# Replacements in a minibinder against a Mycolicibacterium DUF861 protein

The target is a DUF861 domain-containing protein from Mycolicibacterium.

Target sequence: MNSLICMTTLLASANDVTFDLADYDSGNGIPPVKVGIQELEKVNSTTVGVWEVHPGVLVGVPDTEEVFIVISGDATITSAGDAEPIVVGPGSVIRLKVGQETRWDVRETVRKFWVHA

Starting binder: EDEVDRLIRAFDQLMAYLRENGLLSHRASFYLRSARHTLKRTLKTTPPKDRRRLFRRVFRRFLSPEEQRAFDALFEELFR

All structures and binding effects described here come from a prediction model, and none has been measured in a laboratory.

## Mutant 1: H to P at position 26, R to P at 27

Prolines replace two residues of the binder's second helix whose backbones hydrogen-bond to target E39. H26 also rests against target W114 and H116, and R27 against target I37. This is a far poorer predicted binder, so the starting design remains the current lead. No reliable binding mode emerges, perhaps because consecutive prolines distort the helix or the ring at 26 is missed.

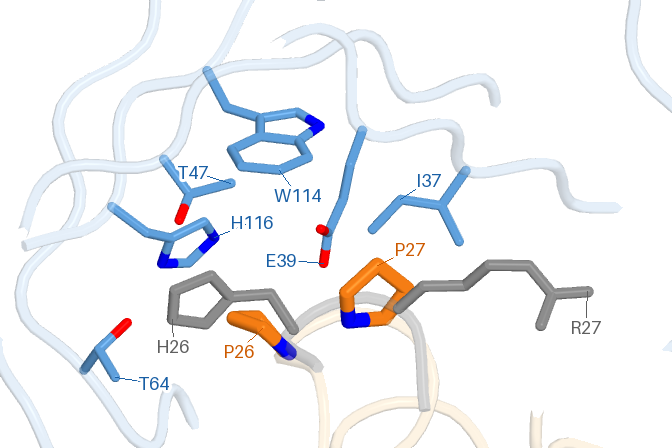
H to P at 26 and R to P at 27 on the earlier pose, with old side chains gray, new ones orange, and target residues including E39 and W114 blue. Here and below, any dashes link polar atoms that lie close in one sampled model; the text goes by what most predictions agree on, which may be fewer bonds.

## Mutant 2: R to P at position 27, Y to M at 31

Proline replaces R27, beside target I37 and E39, and methionine replaces Y31, which touches target A22, V35 and I37. The pair is computed to be favorable and becomes the current lead. P27 nestles against target I37, Q38, E39 and W114, and M31 against Y24, V35 and I37. Binder H26 trades its bond to target E39 for one to E66. Proline likely fits because a helix's first turn tolerates its ring.

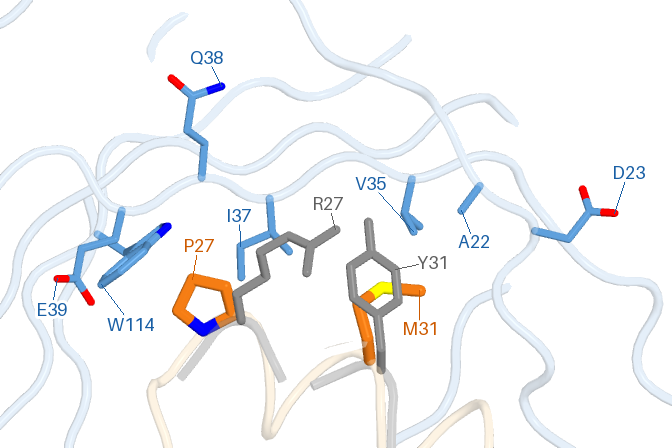
R to P at 27 and Y to M at 31, with target V35, I37, E39 and W114.

## Mutant 3: S to R at position 25, H to N at 26, M to P at 31, S to N at 34

Binder S25 only grazes target E39, but H26 bonds to target E66, M31 covers a hydrophobic patch, and S34 bonds to the target's D25 backbone. Replacing all four is a large predicted loss. The binder cannot be placed reliably, plausibly because proline at 31 breaks the helix.

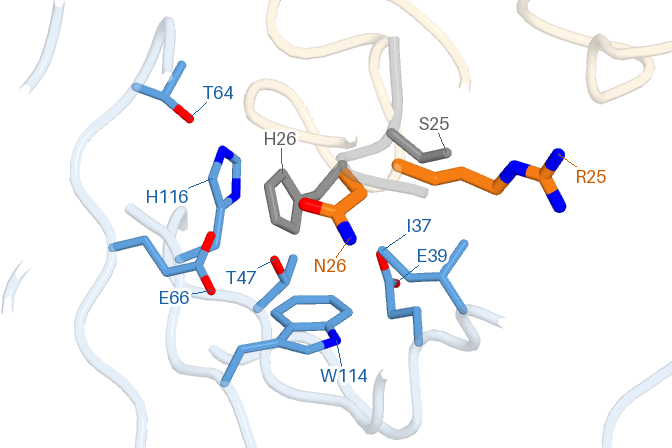
S to R at 25 and H to N at 26 on the earlier pose, near target E39, E66 and W114.

## Mutant 4: R to Q at position 33, H to N at 37

Amides replace R33, which forms a salt bridge with target D63, and H37, which lies along the target's D25 to G27 loop. The replacements are expected to help and are carried forward. Q33 hydrogen-bonds to the target backbone at V61, and N37 at both D25 and S26. Amides can donate and accept hydrogen bonds, which probably suits these exposed loops.

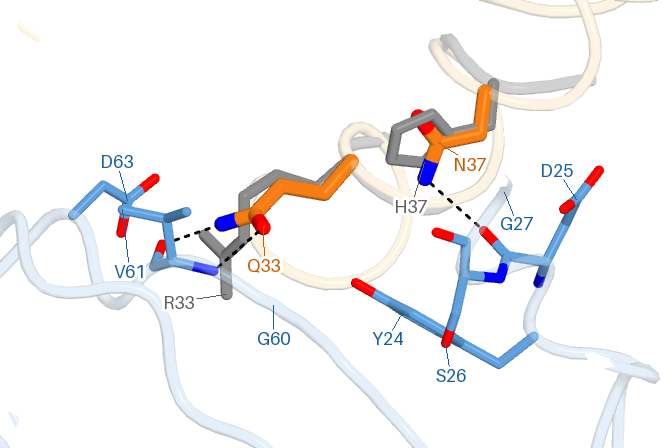
R to Q at 33 and H to N at 37, with target D25, S26, V61 and D63.

## Mutant 5: H to R at position 26, P to D at 27

Charged residues replace H26, bonded to target E66, and P27, seated against target I37 to E39 and W114. The result is computed to be strongly unfavorable. R26 gains a salt bridge with target E66, but D27 loses target W114 and sits close to E39, where like charges probably repel.

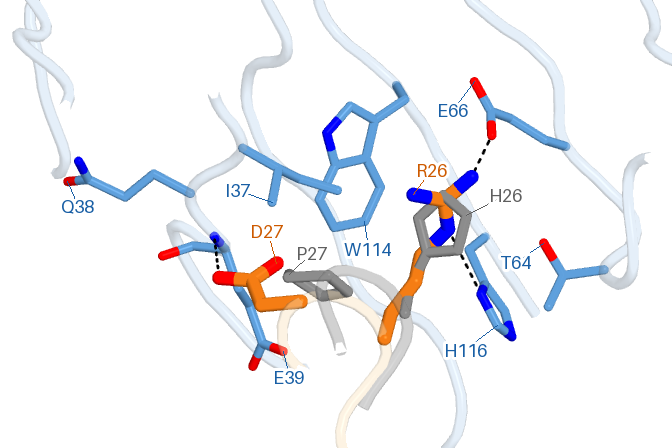
H to R at 26 and P to D at 27, with target E39, E66 and W114.

## Mutant 6: M to Y at position 15, H to Y at 26, R to K at 61, F to H at 62

Of these binder residues, only H26 is well engaged, with target E66, W114 and H116. F62 brushes target A22, while M15 and R61 make no lasting contact. This better predicted binder becomes the current lead. Y26 keeps histidine's partners and adds packing against target I37 and E66, while Y15 hydrogen-bonds to target D63 as binder S29 lets go. K61 and H62 add no contacts, so the tyrosines are the likelier contributors, though neither is tested alone.

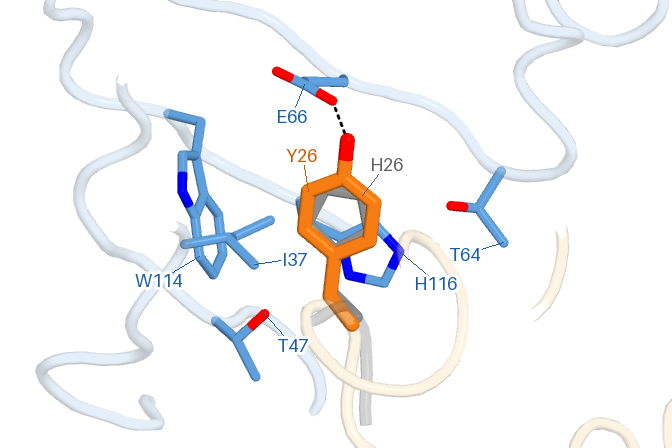
H to Y at 26, with target I37, E66, W114 and H116.

## Mutant 7: Y to E at position 26, S to V at 34

Glutamate replaces Y26, bonded to target E66, and valine replaces S34, bonded to the target's D25 backbone. Together they are expected to hurt badly, and no dependable complex forms. Glutamate would put negative charge beside target E66, and valine has no hydroxyl to offer.

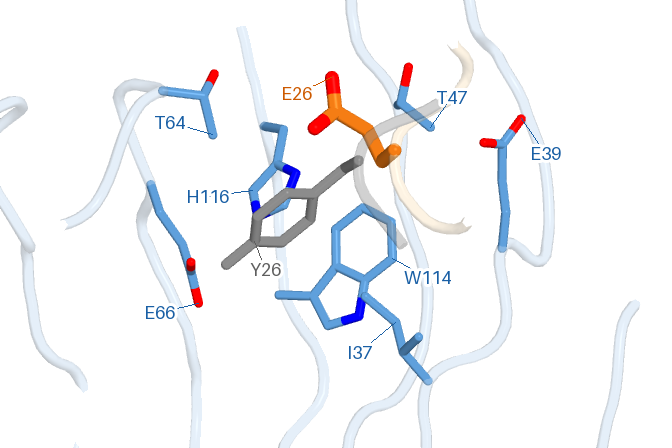
Y to E at 26, with target E39, E66, W114 and H116.

## Mutant 8: Y to H at position 26, S to N at 34

Histidine returns in place of Y26, which reaches target I37 and E66, and asparagine replaces S34 beside target Y24 and D25. A large predicted loss follows. H26 misses target I37, and although N34 bonds to the target's D23 and D25 backbone, binder M31 loses target Y24 and V35. Extra bulk at 34 may shift the helix.

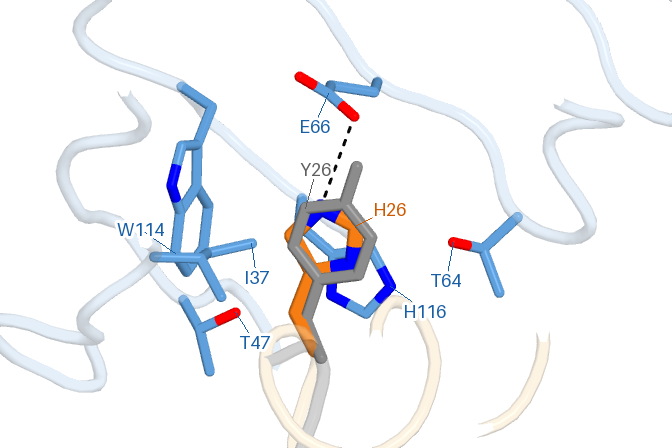
Y to H at 26, with target I37, E66, W114 and H116.

## Mutant 9: N to L at position 37, R to K at 41

Binder N37 bonds to the target's D25 and S26 backbone, and R41 pairs with the charge of target D25. Leucine and lysine make a much poorer predicted binder. L37 touches only target S26, K41 finds no stable partner, and binder T38 loses its bond to D25. This loop seems to need well-placed polar groups.

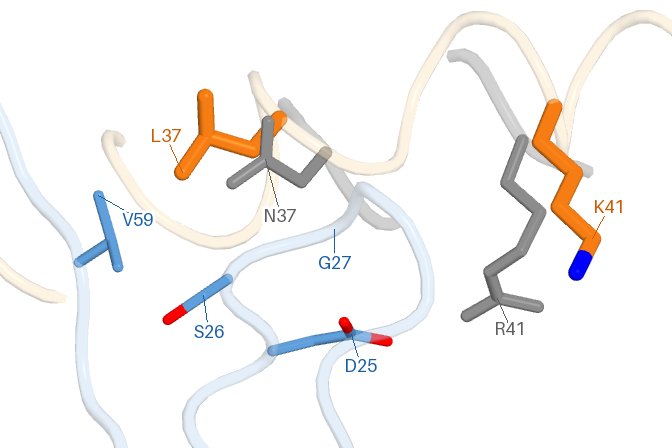
N to L at 37 and R to K at 41, with target D25, S26 and G27.

## Mutant 10: Y to F at position 15, S to D at 34

Y15, bonded to target D63, loses its hydroxyl, while S34, bonded to the target's D25 backbone, becomes acidic. This is computed to be highly unfavorable. F15 hardly reaches target D63. D34 keeps the backbone bond, but probably pays for approaching the negative charge of target D25.

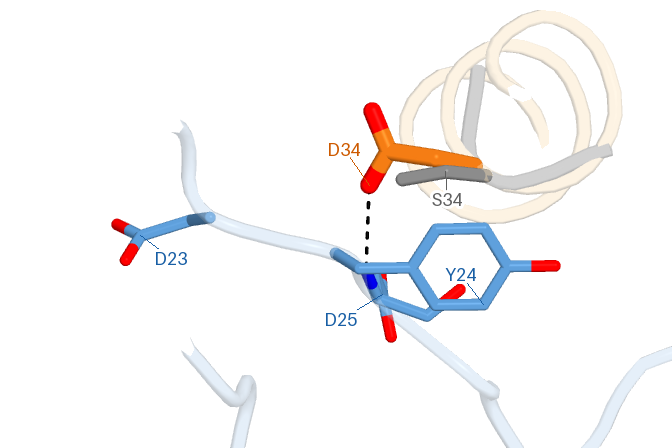
S to D at 34, with target D23, Y24 and D25.

## Mutant 11: R to E at position 19, Y to L at 26, T to S at 38, R to F at 41

Each outgoing residue holds a target acid: R19 holds D63, Y26 holds E66, and T38 and R41 share D25. The predicted loss is large, with no trustworthy placement of the binder. Removing the salt bridges and putting glutamate near target D63 likely spoils the charge match.

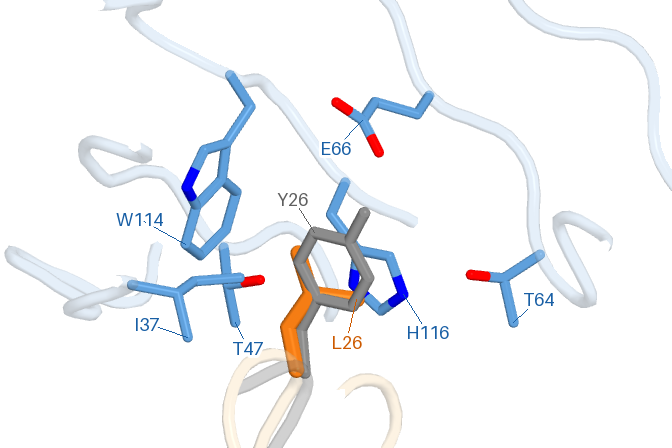
Y to L at 26 on the earlier pose, near target I37, E66 and W114.

## Mutant 12: R to F at position 19, Y to L at 26

Hydrophobic residues replace R19 and Y26, the partners of target D63 and E66. They are expected to hurt greatly. F19 leans on target D63 and T64, and L26 on target W114 and H116, but the salt bridge and hydrogen bond are gone. Packing alone appears a poor substitute beside these acids.

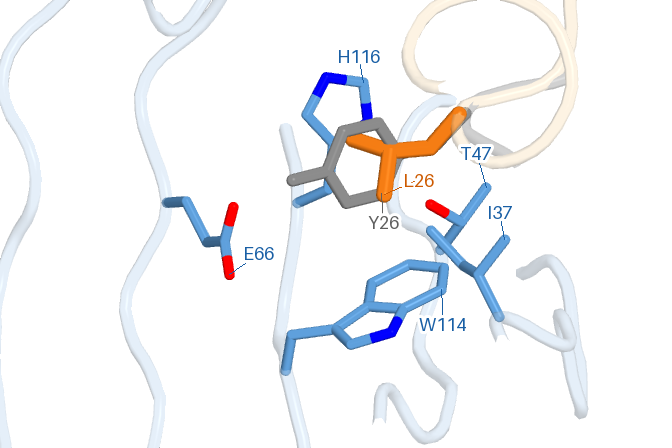
Y to L at 26, with target E66, W114 and H116.

## Mutant 13: Y to L at position 26, F to M at 30

Two binder rings go: Y26, beside target E66 and H116, and F30, against target Y24, V35, I37 and W51. The mutant is a far poorer predicted binder. L26 now touches target I37, E39 and W114, M30 misses target W51, and binder P27 loses most of its packing. The rings may keep the helix seated.

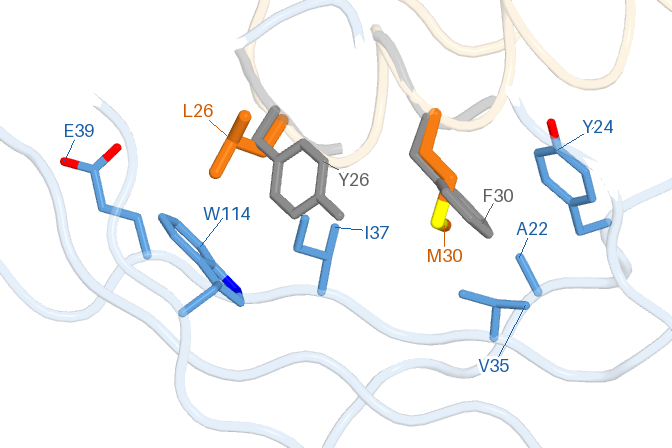
Y to L at 26 and F to M at 30, with the old binder overlaid on the new pose, near target Y24, I37 and W114.

## Mutant 14: M to I at position 31, N to H at 37

Isoleucine replaces M31, against target Y24 and V35, and histidine replaces N37 on the target's D25 loop. The combination brings a large predicted loss. I31 merely skims target V35 and I37, perhaps lacking methionine's reach. H37 keeps the bond to the target's S26 backbone but not that to D25.

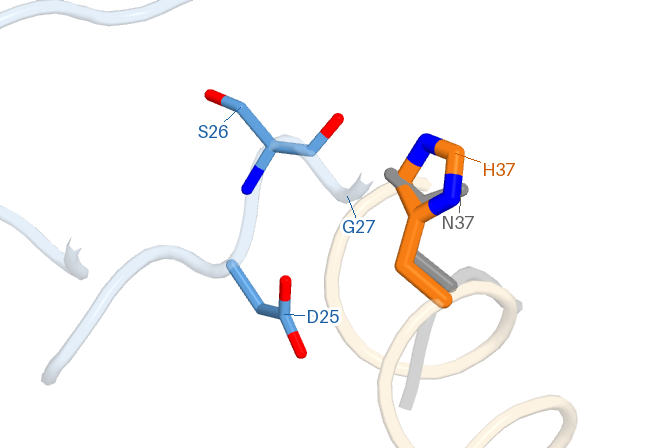
N to H at 37, with target D25, S26 and G27.

## Mutant 15: K to E at position 44, F to L at 55, H to N at 62, L to I at 78

Binder H62 grazes target A22, and the other three have no persistent target contact. Replacing them is computed to be unfavorable. None of the new residues engages the target, yet binder M31 and N37 lose some contacts. The cause is unclear and may be indirect.

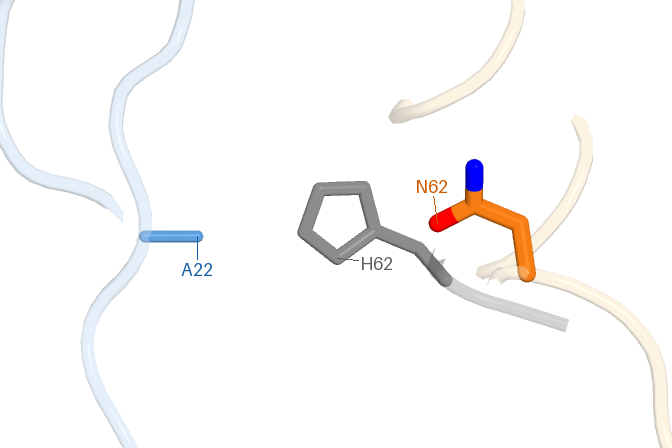
H to N at 62, with target A22.

## Mutant 16: P to V at position 27, M to Y at 31

Valine replaces P27, against target I37 to E39 and W114, and tyrosine replaces M31, against target Y24 and V35. The pair is expected to hurt severely. Both new residues touch only target I37, and binder N37 loses much of its hold on the loop, suggesting the helix sits differently.

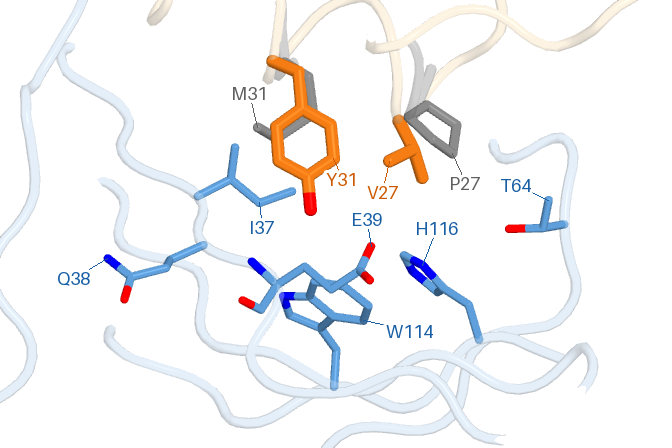
P to V at 27 and M to Y at 31, with the old binder overlaid on the new pose, near target I37, E39 and W114.

## Mutant 17: L to A at position 32, V to I at 58, F to Y at 75, E to A at 76

None of these binder residues consistently touches the target. The mutant is a much poorer predicted binder. The new residues also stay clear, so the contacts offer no explanation, though disturbed packing inside the binder is possible.

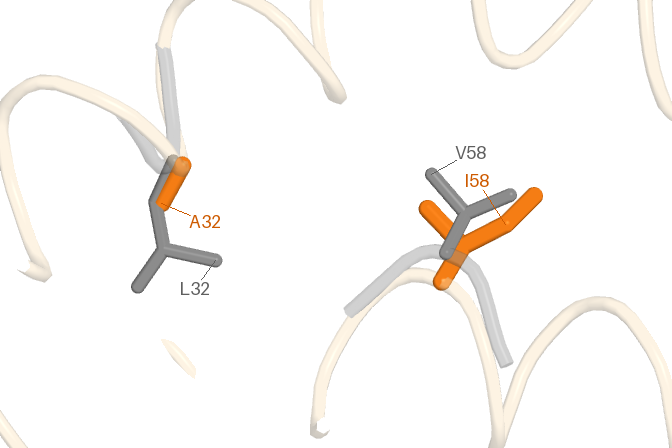
L to A at 32 and V to I at 58, with no target residue near enough to show.

## Mutant 18: Y to H at position 15, F to N at 30

Smaller residues replace Y15, bonded to target D63, and F30, against target Y24, V35, I37 and W51. The outcome is a predicted loss. H15 scarcely meets target D63, and N30 retains only target I37. A short polar amide probably covers this hydrophobic patch poorly.

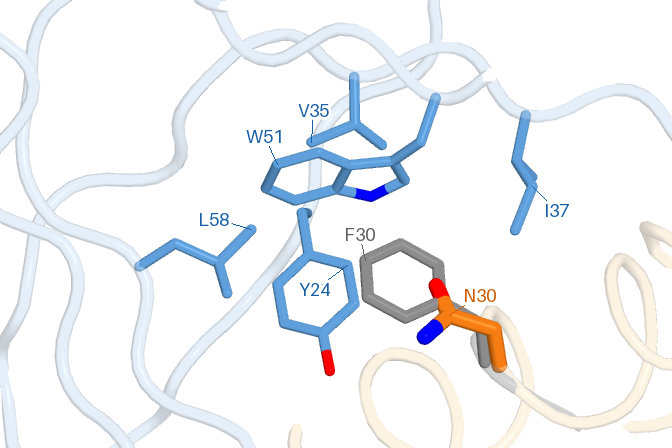
F to N at 30, with target Y24, V35, I37 and W51.

## Mutant 19: Q to W at position 33, R to N at 41

Tryptophan replaces Q33, bonded to the target's V61 backbone, and asparagine replaces R41, paired with target D25. This is computed to be unfavorable. W33 only brushes target Y24, V61 and D63, and N41 has no regular partner, so the lost polar bonds seem to go uncompensated.

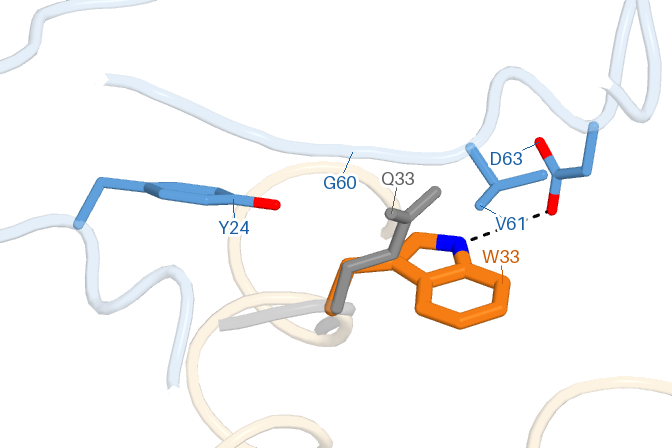
Q to W at 33, with target Y24, V61 and D63.

## The final design and what the predictions favor

The best design is mutant 6, which also carries the replacements from mutants 2 and 4. It is a far better predicted binder than the start, with a confidently modelled interface.

Final binder: EDEVDRLIRAFDQLYAYLRENGLLSYPASFMLQSARNTLKRTLKTTPPKDRRRLFRRVFRKHLSPEEQRAFDALFEELFR

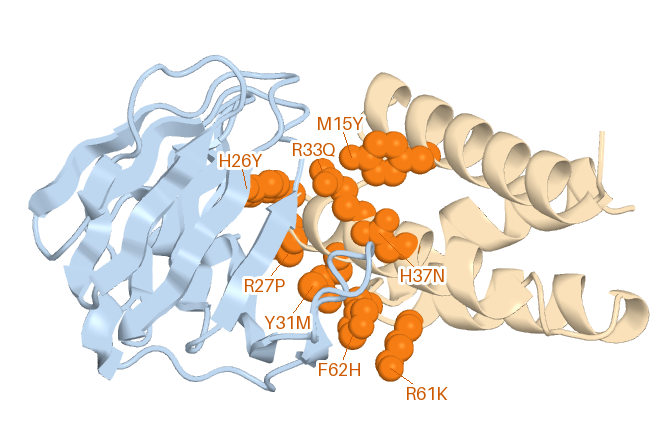
The whole final complex, with the target pale blue, the binder pale orange, and side chains that differ from the start as orange spheres.

Every mutant combines replacements, so preferences at single positions are inferences. The predictions favor a helix that covers the target's hydrophobic strands. On the binder, that means tyrosine at 26 to lie against target W114 and H116 and bond to E66, proline at 27, phenylalanine at 30 to reach target W51, and flexible methionine at 31.

Around that patch, they favor polar partners for the target's loops. Binder Q33, a small S34 and N37 bond to exposed backbone. Binder Y15 and R19 hold target D63, while binder T38 and R41 hold target D25, each pair offering a hydroxyl and a positive charge.

The predictions disfavor acids at binder positions 19, 26, 27 and 34, loss of the rings at 26 and 30, proline at 26 or 31, and removal of the interface arginines. Positions away from the target also need care, since replacing them can bring a large predicted loss with no evident change in contacts.